Editing an antibody Fv against ribosomal protein uL29c

The target is large ribosomal subunit protein uL29c from Florideophyceae: MALPIIAEIQNLEYKEIQEKIIELKKEIFNLKLKQATRQSIKPHIFKHKKHMLCQLLTVEHNMNLKNDLIQ

The starting antibody Fv, numbered sequentially along each chain, is: VH: EVQLVQSGAEVKKPGESLKISCKGSGYTFTSYPIGWVRQMPGKGLEWMGIINPSKSNTRYSPSFQGQVTISADKSITTAYLQWSSLKASDTAMYYCARGKGLQFIAYWGQGTLVTVSS VL: DIVMTQTPLSSPVTLGQPASISCRSSQSLLDNLGGAGPSWLQQRPGQPPRLLIYDASYRASGVPDRFSGSGAGTDFTLKISRVEAEDVGVYYCMQDNQLPFTFGGGTKVEIK

The predicted pose of the binder on its target:
């Protein structure tokens, strides 16, 4: 969960970031279903995926703010 | 594949107008600003300005404000750099550039050589 | 405007030896949008510039690991650990942190 993960994401196209966000949301949803049906899940994987989603959303937001500087 | 393809070399006389182009392909054109960079013969790189094609908003370097016009036509995914009256000092290589991720300048066009001489 | 000052202007290097290029900004390049440093560009003879390093230290895709960037605040360095013939060209540091975007004056790397 280090700076290399954020740096790697910072080098992605908009489309790639958006695709990864959708994929992670699906994975997190599946883990929530397992949790709600009392199936075993590894808690560190759930926290890791939420952290990755947060990083992707932050980079997407910052790209939008960056483009607004030209206004 | 992201590509920026610029129009061909130009040979002009002082006082003539000129419009050079930069066609973007392989990406959503309106999602990324396009910048223009000048390189005079044997010299370094100079940022000229940038356009956000979705709103046609432009920002110019103070050195180029009023000297050139940057525009875009999003229907053909093309940005433009134009002069109303060329000077011999406009002789240079001109590049367009697009950002990647959080960078404004990452992909480069091949360059357009503009030669202005009597 | 942020002034980017590069040294040296020229760096003649023996093949296989290291090269080091310095860039100093007139203001800190830290910002709140995740940017913390300059980009480094390579321009081989007769070619357009190419992004090597972004945000002071991260290599762009396809850039060999003999290129490394470092620094923070106002002092930045590009290093080539072992110069190869294909590394001949002019290297620029550049900030796109605030408008107007600005370049360093360039450093010519050449084989002696």
């Amino acid at each position: 969960m280090a700076l290399p993960i954020i740096a790697e994401i910072q080098n992605l196209e908009y489309k790639e970031i958006q695709e990864k966000i959708i994929e992670l949301k699906k994975e997190i949803f599946n883990l929530k279903l397992k949790q709600a049906t009392r199936q075993s899940i590894k808690p560190h994987i759930f926290k890791h995926k939420k952290h990755m989603l947060c990083q992707l959303l932050t980079v997407e937001h910052n790209m939008n703010l960056k483009n607004d500087l030209i206004q | 594949e992201v590509q920026l393809v610029q129009s061909g070399a130009e040979v002009k006389k002082p006082g003539e107008s000129l419009k050079i182009s930069c066609k973007g392909s392989g990406y959503t054109f309106t999602s990324y600003p396009i910048g223009w960079v000048r390189q005079m013969p044997g010299k370094g790189l100079e940022w000229m300005g940038i356009i956000n094609p979705s709103k046609s908003n432009t920002r110019y370097s103070p050195s180029f404000q009023g000297q050139v016009t940057i525009s875009a036509d999003k229907s053909i995914t093309t940005a433009y750099l134009q002069w109303s009256s060329l000077k011999a000092s406009d002789t240079a290589m001109y590049y367009c550039a697009r950002g990647k991720g959080l960078q404004f300048i990452a992909y480069w066009g091949q360059g357009t050589l503009v030669t202005v001489s009597s | 405007d942020i002034v980017m000052t590069q040294t040296p202007l020229s760096s003649p290097v023996t093949l296989g030896q290291p090269a080091s290029i310095s860039c100093r900004s007139s203001q800190s390049l830290l910002d709140n949008l995740g940017g913390a440093g300059p980009s480094w560009l390579q321009q081989r003879p007769g070619q357009p510039p190419r992004l090597l390093i972004y945000d002071a230290s991260y290599r762009a895709s396809g850039v060999p690991d003999r290129f490394s960037g470092s620094g923070a605040g106002t002092d930045f360095t590009l290093k080539i650990s072992r110069v190869e013939a294909e590394d001949v060209g002019v290297y620029y540091c550049m900030q796109d942190n605030q408008l107007p975007f600005t370049f360093g004056g360039g450093t010519k790397v050449e084989i002696k």

Nothing here is measured: all structures and binding effects are computational predictions.

The first round combines heavy-chain F104P with light-chain L33N+Y58N, and the variant's predicted affinity comes out behind that of the starting design. Originally, heavy-chain Phe104 rests against target Lys66 and Ile70, light-chain Leu33 against target Asn62, Leu65 and Lys66, and light-chain Tyr58 against target Ala7. The variant cannot be placed reliably on the target. Lost nonpolar packing is a plausible cause, though no single edit can be blamed.

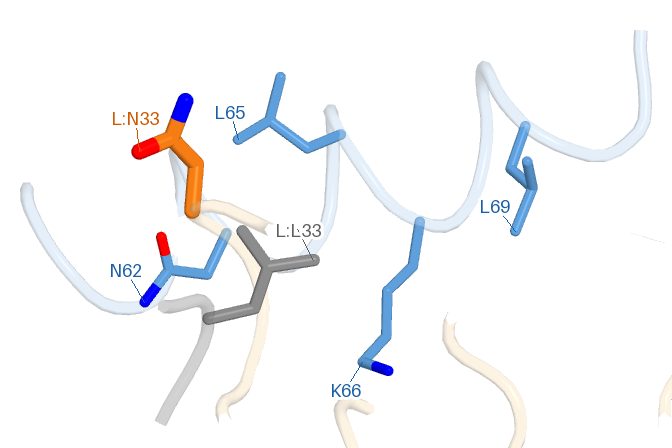
Light-chain L33N is shown with the old side chain in gray, the new one in orange, and target Asn62, Leu65, Lys66 and Leu69 in blue. In every panel, a dashed line is a polar contact in that particular model; only those that persist from model to model count as bonds in the text.

Round 2 makes heavy-chain L102W, whose affinity is estimated to be lower than that of the starting design. Leu102, in CDR-H3, lies against target Asn62 and Met63, while its backbone hydrogen-bonds to target Gln10 and Lys66. Tryptophan yields no dependable model of the complex, perhaps because its double ring is too bulky to fit beside the target's helices.

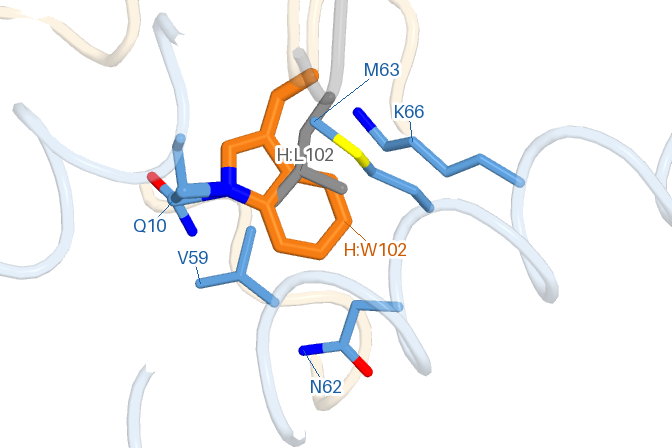
Heavy-chain L102W appears with target Gln10, Asn62, Met63 and Lys66.

In round 3, light-chain L33G is predicted to compromise affinity. Leu33, in CDR-L1, covers part of a target helix and hydrogen-bonds through its backbone to target Asn62. With glycine, the binding geometry becomes uncertain. Removing the side chain probably sacrifices useful packing and may also loosen the loop.

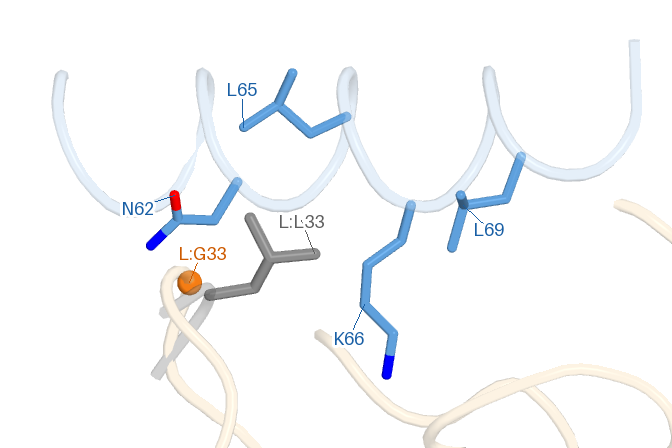
Light-chain L33G appears with target Asn62, Leu65, Lys66 and Leu69.

Round 4 joins heavy-chain P33Q+F104Y to light-chain L33N, and computed affinity falls behind that of the starting design. Heavy-chain Pro33 touches target Asn67 and Ile70, sharing the latter with heavy-chain Phe104. Each edit adds polarity to a nonpolar contact, which may be unfavorable, but there is no trustworthy structure and their effects cannot be separated.

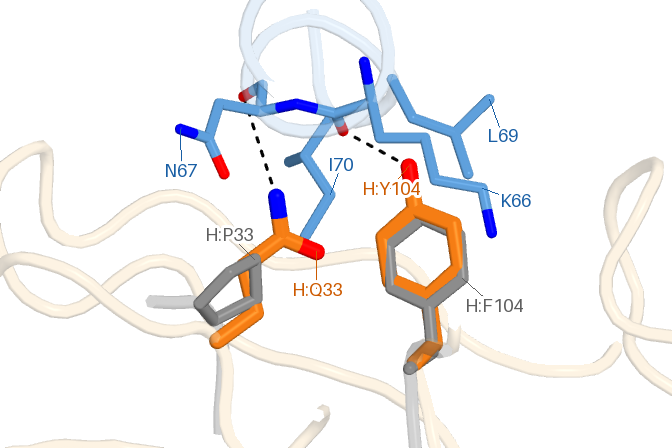
Heavy-chain P33Q+F104Y appears with target Lys66, Asn67, Leu69 and Ile70.

In round 5, the heavy-chain T58L variant's affinity is estimated to be close to that of the starting design. Threonine and leucine alike only graze target Ile70, so this CDR-H2 position seems too peripheral for a larger nonpolar group to help. The edit is not kept.

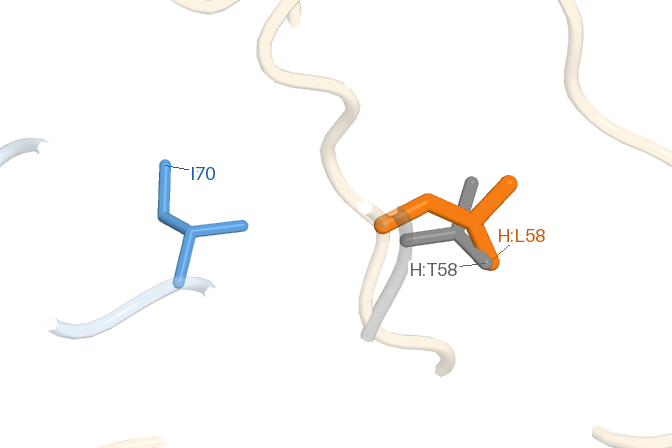
Heavy-chain T58L is shown near target Ile70.

Round 6 tries light-chain L33I, which is predicted to spare affinity. Isoleucine retains the backbone hydrogen bond to target Asn62 and the packing against Asn62 and Lys66, although it loses target Leu65. Taken with the glycine result, this suggests that an aliphatic side chain of about this size matters more than its exact branching. Leucine stays.

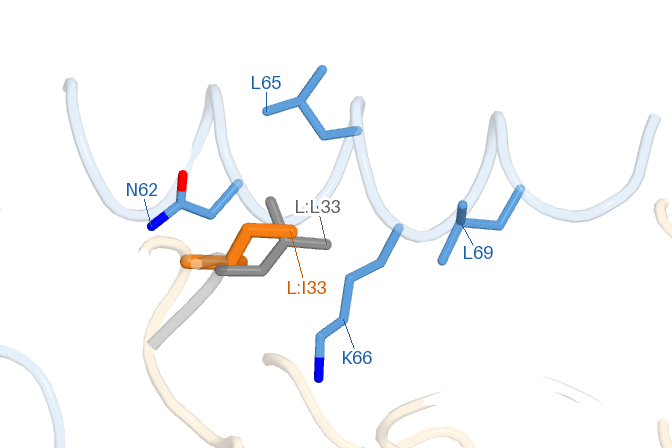
Light-chain L33I is shown beside target Asn62, Leu65, Lys66 and Leu69.

Round 7 combines heavy-chain L102F+Y107A with light-chain L33W, and modelled affinity trails that of the starting design. Alanine cannot make the hydrogen bond that heavy-chain Tyr107 offers target Glu13, and the other edits put aromatic rings where leucines meet target Asn62. Either the missing bond or crowding could be responsible, but the complex is too uncertain to tell.

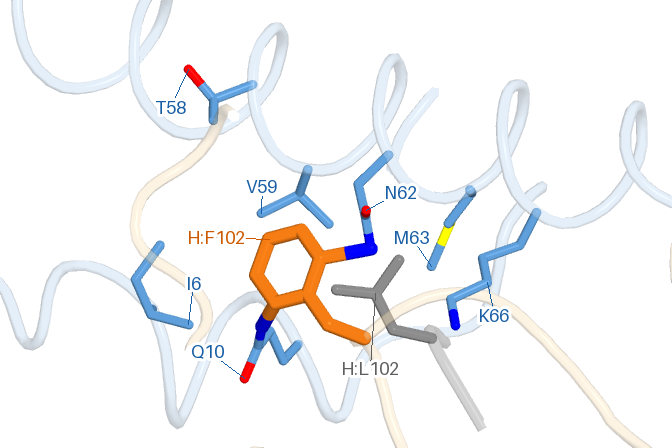
Heavy-chain L102F is shown among target residues including Gln10, Val59, Asn62 and Met63.

In round 8, the heavy-chain L102Y variant's affinity is estimated to be higher than that of the starting design. Tyrosine keeps leucine's contacts with target Asn62 and Met63, extends the packing to Gln10 and Val59, and hydrogen-bonds to Asn62. Its backbone still bonds to target Gln10, though no longer to Lys66, and neighboring heavy-chain Gly101 gains a backbone-to-backbone bond with Gln10. Meanwhile, light-chain Leu33 loses its bond to target Asn62, and light-chain Tyr54 its packing against target Asn11. A single ring with a polar tip appears to fill this site better than leucine, without the bulk of tryptophan. This variant becomes the best design so far.

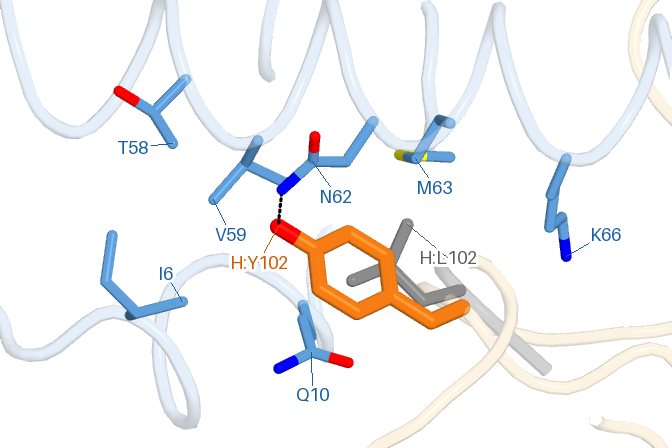
Heavy-chain L102Y is shown among target residues including Gln10, Val59, Asn62 and Met63.

Round 9 makes heavy-chain S31R, which is predicted to boost affinity. Ser31, in CDR-H1, already touches target Tyr14 and bonds through its backbone to target Asn67. Arginine preserves both interactions and adds a hydrogen bond to Tyr14, plausibly because its long side chain brings a donor within reach. The backbone of light-chain Asp96 also gains a bond to target Lys66. S31R is carried forward with L102Y.

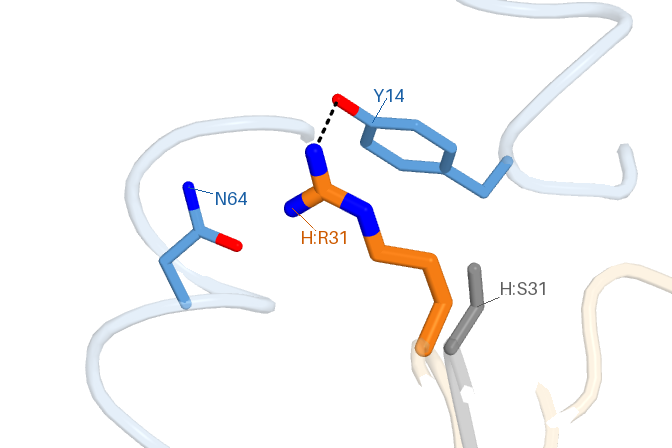
Heavy-chain S31R appears with target Tyr14 and Asn64.

In round 10, the predicted affinity of heavy-chain I51L comes out far behind that of the best design so far. Ile51, in CDR-H2, only brushes target Ile70, and leucine has no consistent contact. Elsewhere, target Lys66 loses its bond to light-chain Asp96 and gains packing from heavy-chain Tyr102. These small shifts do not explain so large a drop.

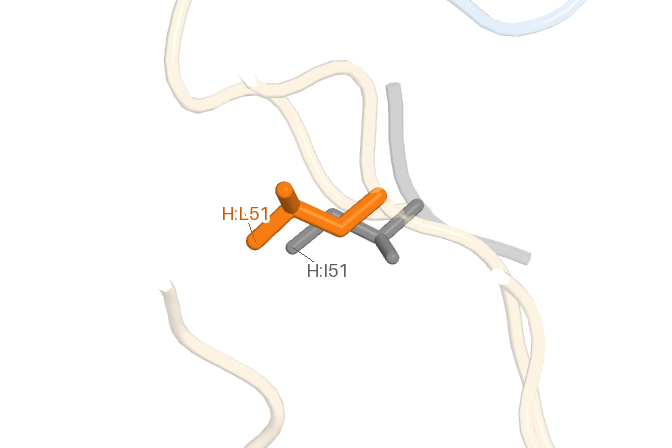
Heavy-chain I51L is shown with no target residue near enough to draw.

Round 11 introduces light-chain Y54T+D96W+L99V, with affinity estimated to be far lower than that of the best design so far. Framework Tyr54 skims target Ala7, Gln10 and Asn11. In CDR-L3, Leu99 skims target Leu69 and the Asp96 backbone bonds to target Lys66. No reliable complex emerges after the edits. Such light contacts hardly account for the loss, so one or more of these residues may help shape the antibody's own loops.

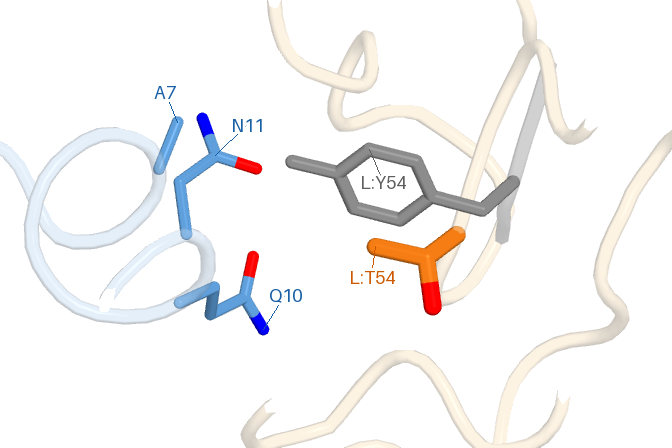
Light-chain Y54T appears with target Ala7, Gln10 and Asn11.

In round 12, heavy-chain R31D+Y102L with light-chain Y58N is predicted to compromise affinity. Heavy-chain Asp31 still touches target Tyr14 but lacks arginine's hydrogen bond. The return to leucine gives up target Val59 and the bonds to Asn62 and Gln10, and heavy-chain Gly101 also loses its bond to Gln10. Light-chain Asn58 fails to hold target Ala7. Although heavy-chain Tyr32 gains a bond to target Glu13, the result fits the undoing of the earlier gains, with each edit's share unknown.

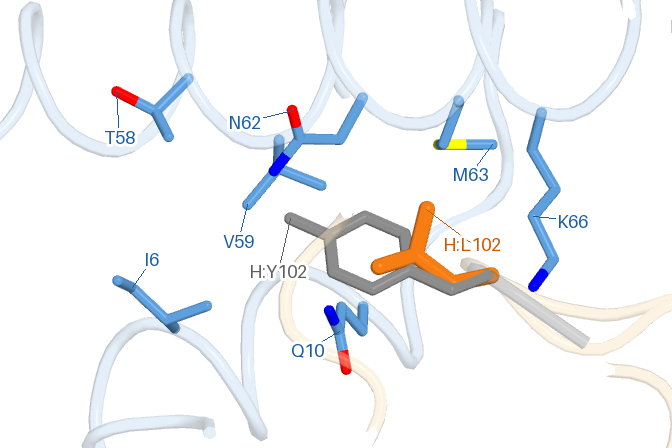
Heavy-chain Y102L is shown among target residues including Gln10, Val59, Asn62 and Met63.

Round 13 combines heavy-chain Q103R+F104Y with light-chain G34L, and computed affinity comes out even with the best design so far. Light-chain Leu34 now lies against target Lys66 and heavy-chain Arg103 grazes it, where neither predecessor had a lasting contact. Heavy-chain Tyr104 bonds to the Lys66 backbone but loses packing against target Leu69. Heavy-chain Tyr32 and Asn52 gain bonds to target Glu13 and Asn67, respectively. Against this, heavy-chain Arg59 loses its bond to the Leu69 backbone, and light-chain Leu33 and Asp96 release Lys66. Gains and losses seem to cancel, and the variant is set aside.

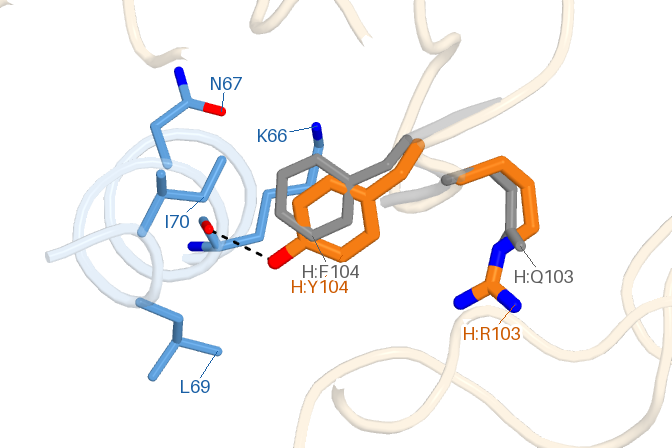
Heavy-chain Q103R+F104Y appears with target Lys66, Asn67, Leu69 and Ile70.

Round 14 pairs heavy-chain Y32V with light-chain L33D+Y54H, and affinity is estimated to be far lower than that of the best design so far. Heavy-chain Tyr32 bonds to the backbone of target Tyr14 and nestles against Tyr14 and Met63, a role for which valine has neither the reach nor the hydroxyl. Aspartate puts a charge where light-chain Leu33 meets target Leu65 and Lys66. Either change could be costly, but the variant has no dependable placement and no edit is isolated.

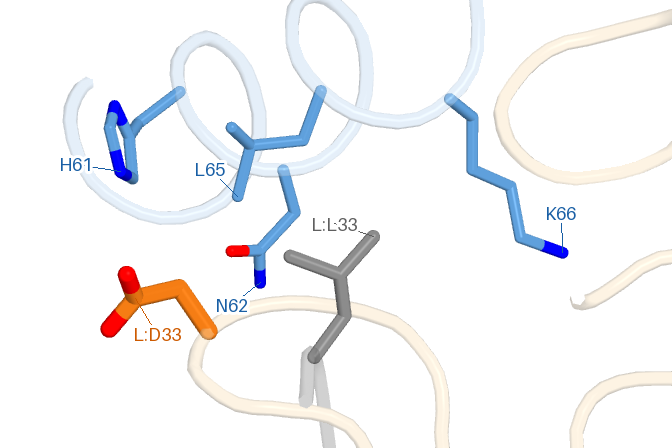
Light-chain L33D appears with target His61, Asn62, Leu65 and Lys66.

In round 15, heavy-chain N57L is predicted to compromise affinity severely. This CDR-H2 residue touches target Gln71 before and after, so its own contact offers no explanation. Backbone bonds disappear elsewhere, from heavy-chain Tyr102 to target Gln10 and from light-chain Asp96 to target Lys66, which may reflect a shift in how the antibody sits.

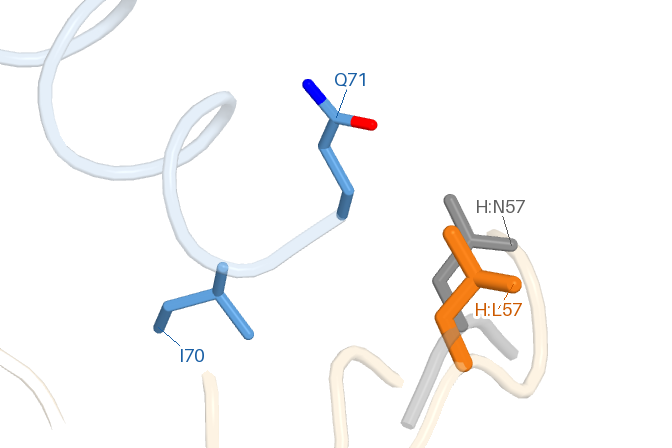
Heavy-chain N57L is shown beside target Ile70 and Gln71.

Round 16 makes heavy-chain R31Y+R98N+Y102R, whose modelled affinity comes out far behind that of the best design so far. The edits remove the arginine that bonds to target Tyr14, the salt bridge from Arg98 to target Glu13, and the ring seated among target Gln10, Val59, Asn62 and Met63. The resulting complex cannot be modelled with confidence, and any of these losses may contribute.

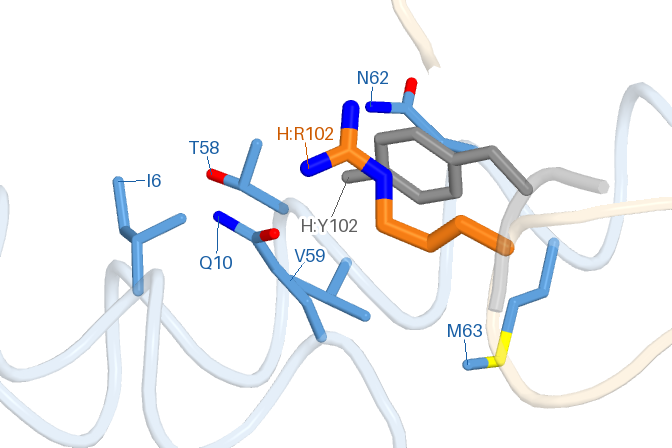
Heavy-chain Y102R is shown among target residues including Gln10, Val59, Asn62 and Met63.

In round 17, the heavy-chain R31F variant's affinity is estimated to be far lower than that of the best design so far. Phenylalanine keeps the packing against target Tyr14 and the backbone bond to target Asn67, but its ring cannot replace the hydrogen bond to Tyr14. The bond from light-chain Asp96 to target Lys66 also goes. Since serine and aspartate likewise touch Tyr14 without bonding to it, arginine's advantage probably lies in combining length with a polar tip.

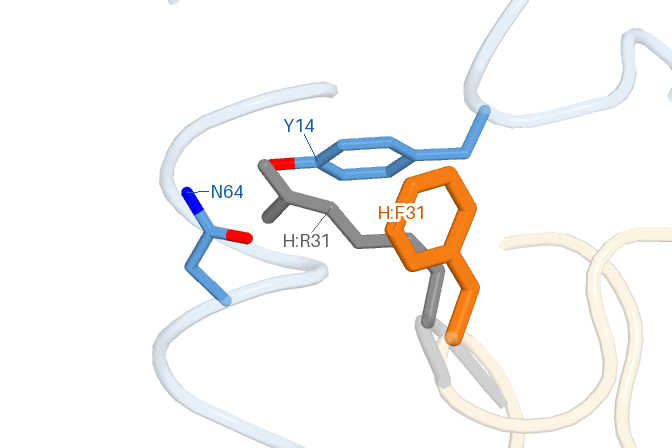
Heavy-chain R31F appears with target Tyr14 and Asn64.

In round 18, heavy-chain R59H+Q103R with light-chain G34L is predicted to boost affinity. As in round 13, light-chain Leu34 settles against target Lys66, heavy-chain Arg103 grazes it, and light-chain Leu33 and Asp96 release it. Leu33 now meets target Asn62, and heavy-chain Asn52 bonds to the backbone of target Asn67. Heavy-chain His59 gives up arginine's bond to target Leu69 and only brushes Ile70, while heavy-chain Asn57 leaves target Gln71. The new leucine may help by covering the lysine's hydrocarbon stem, yet round 13 has that contact without a gain. The difference lies in adding heavy-chain His59, retaining heavy-chain Phe104, or both. All three edits are kept.

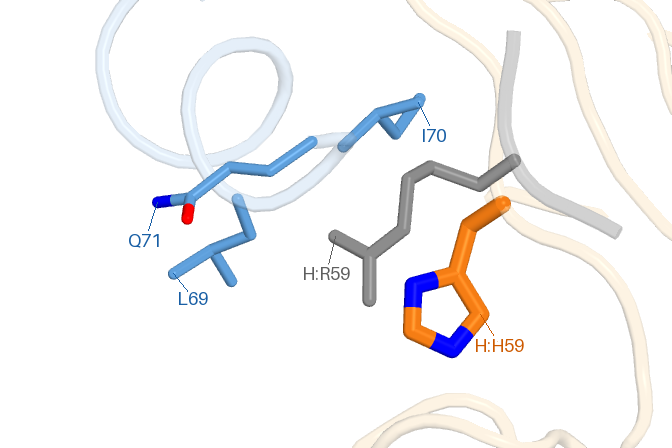
Heavy-chain R59H appears with target Leu69, Ile70 and Gln71.

The best design overall carries heavy-chain S31R+R59H+L102Y+Q103R and light-chain G34L. Its predicted affinity is far better than that of the start, and its interface is modelled with moderate confidence. Its sequence is: VH: EVQLVQSGAEVKKPGESLKISCKGSGYTFTRYPIGWVRQMPGKGLEWMGIINPSKSNTHYSPSFQGQVTISADKSITTAYLQWSSLKASDTAMYYCARGKGYRFIAYWGQGTLVTVSS VL: DIVMTQTPLSSPVTLGQPASISCRSSQSLLDNLLGAGPSWLQQRPGQPPRLLIYDASYRASGVPDRFSGSGAGTDFTLKISRVEAEDVGVYYCMQDNQLPFTFGGGTKVEIK

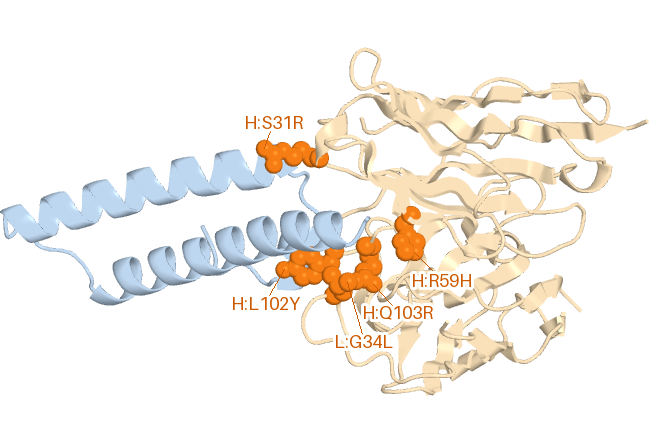
The whole final complex shows the target in pale blue and the antibody in pale orange, with side chains that differ from the start as orange spheres.

Against this target, the predictions favor a binder that spans the stretch from Ala7 to Tyr14 and the stretch from Val59 to Ile70. The clearest preferences are for side chains that both pack and hydrogen-bond: tyrosine at heavy-chain 102, among target Gln10, Val59, Asn62 and Met63, and arginine at heavy-chain 31, against target Tyr14. Leucine or isoleucine suits light-chain 33, beside target Asn62. Leucine at light-chain 34, covering target Lys66, is favored in company with heavy-chain His59 and Arg103.

Combined edits give weaker support for keeping heavy-chain Tyr32 against target Tyr14, heavy-chain Arg98 paired with target Glu13, nonpolar heavy-chain Pro33 and Phe104 around target Ile70, and light-chain Tyr58 over target Ala7. The predictions disfavor tryptophan at heavy-chain 102, phenylalanine at heavy-chain 31 and glycine at light-chain 33. They also strongly disfavor leucine in place of heavy-chain Ile51 or Asn57, so a residue with little target contact is not necessarily free to change.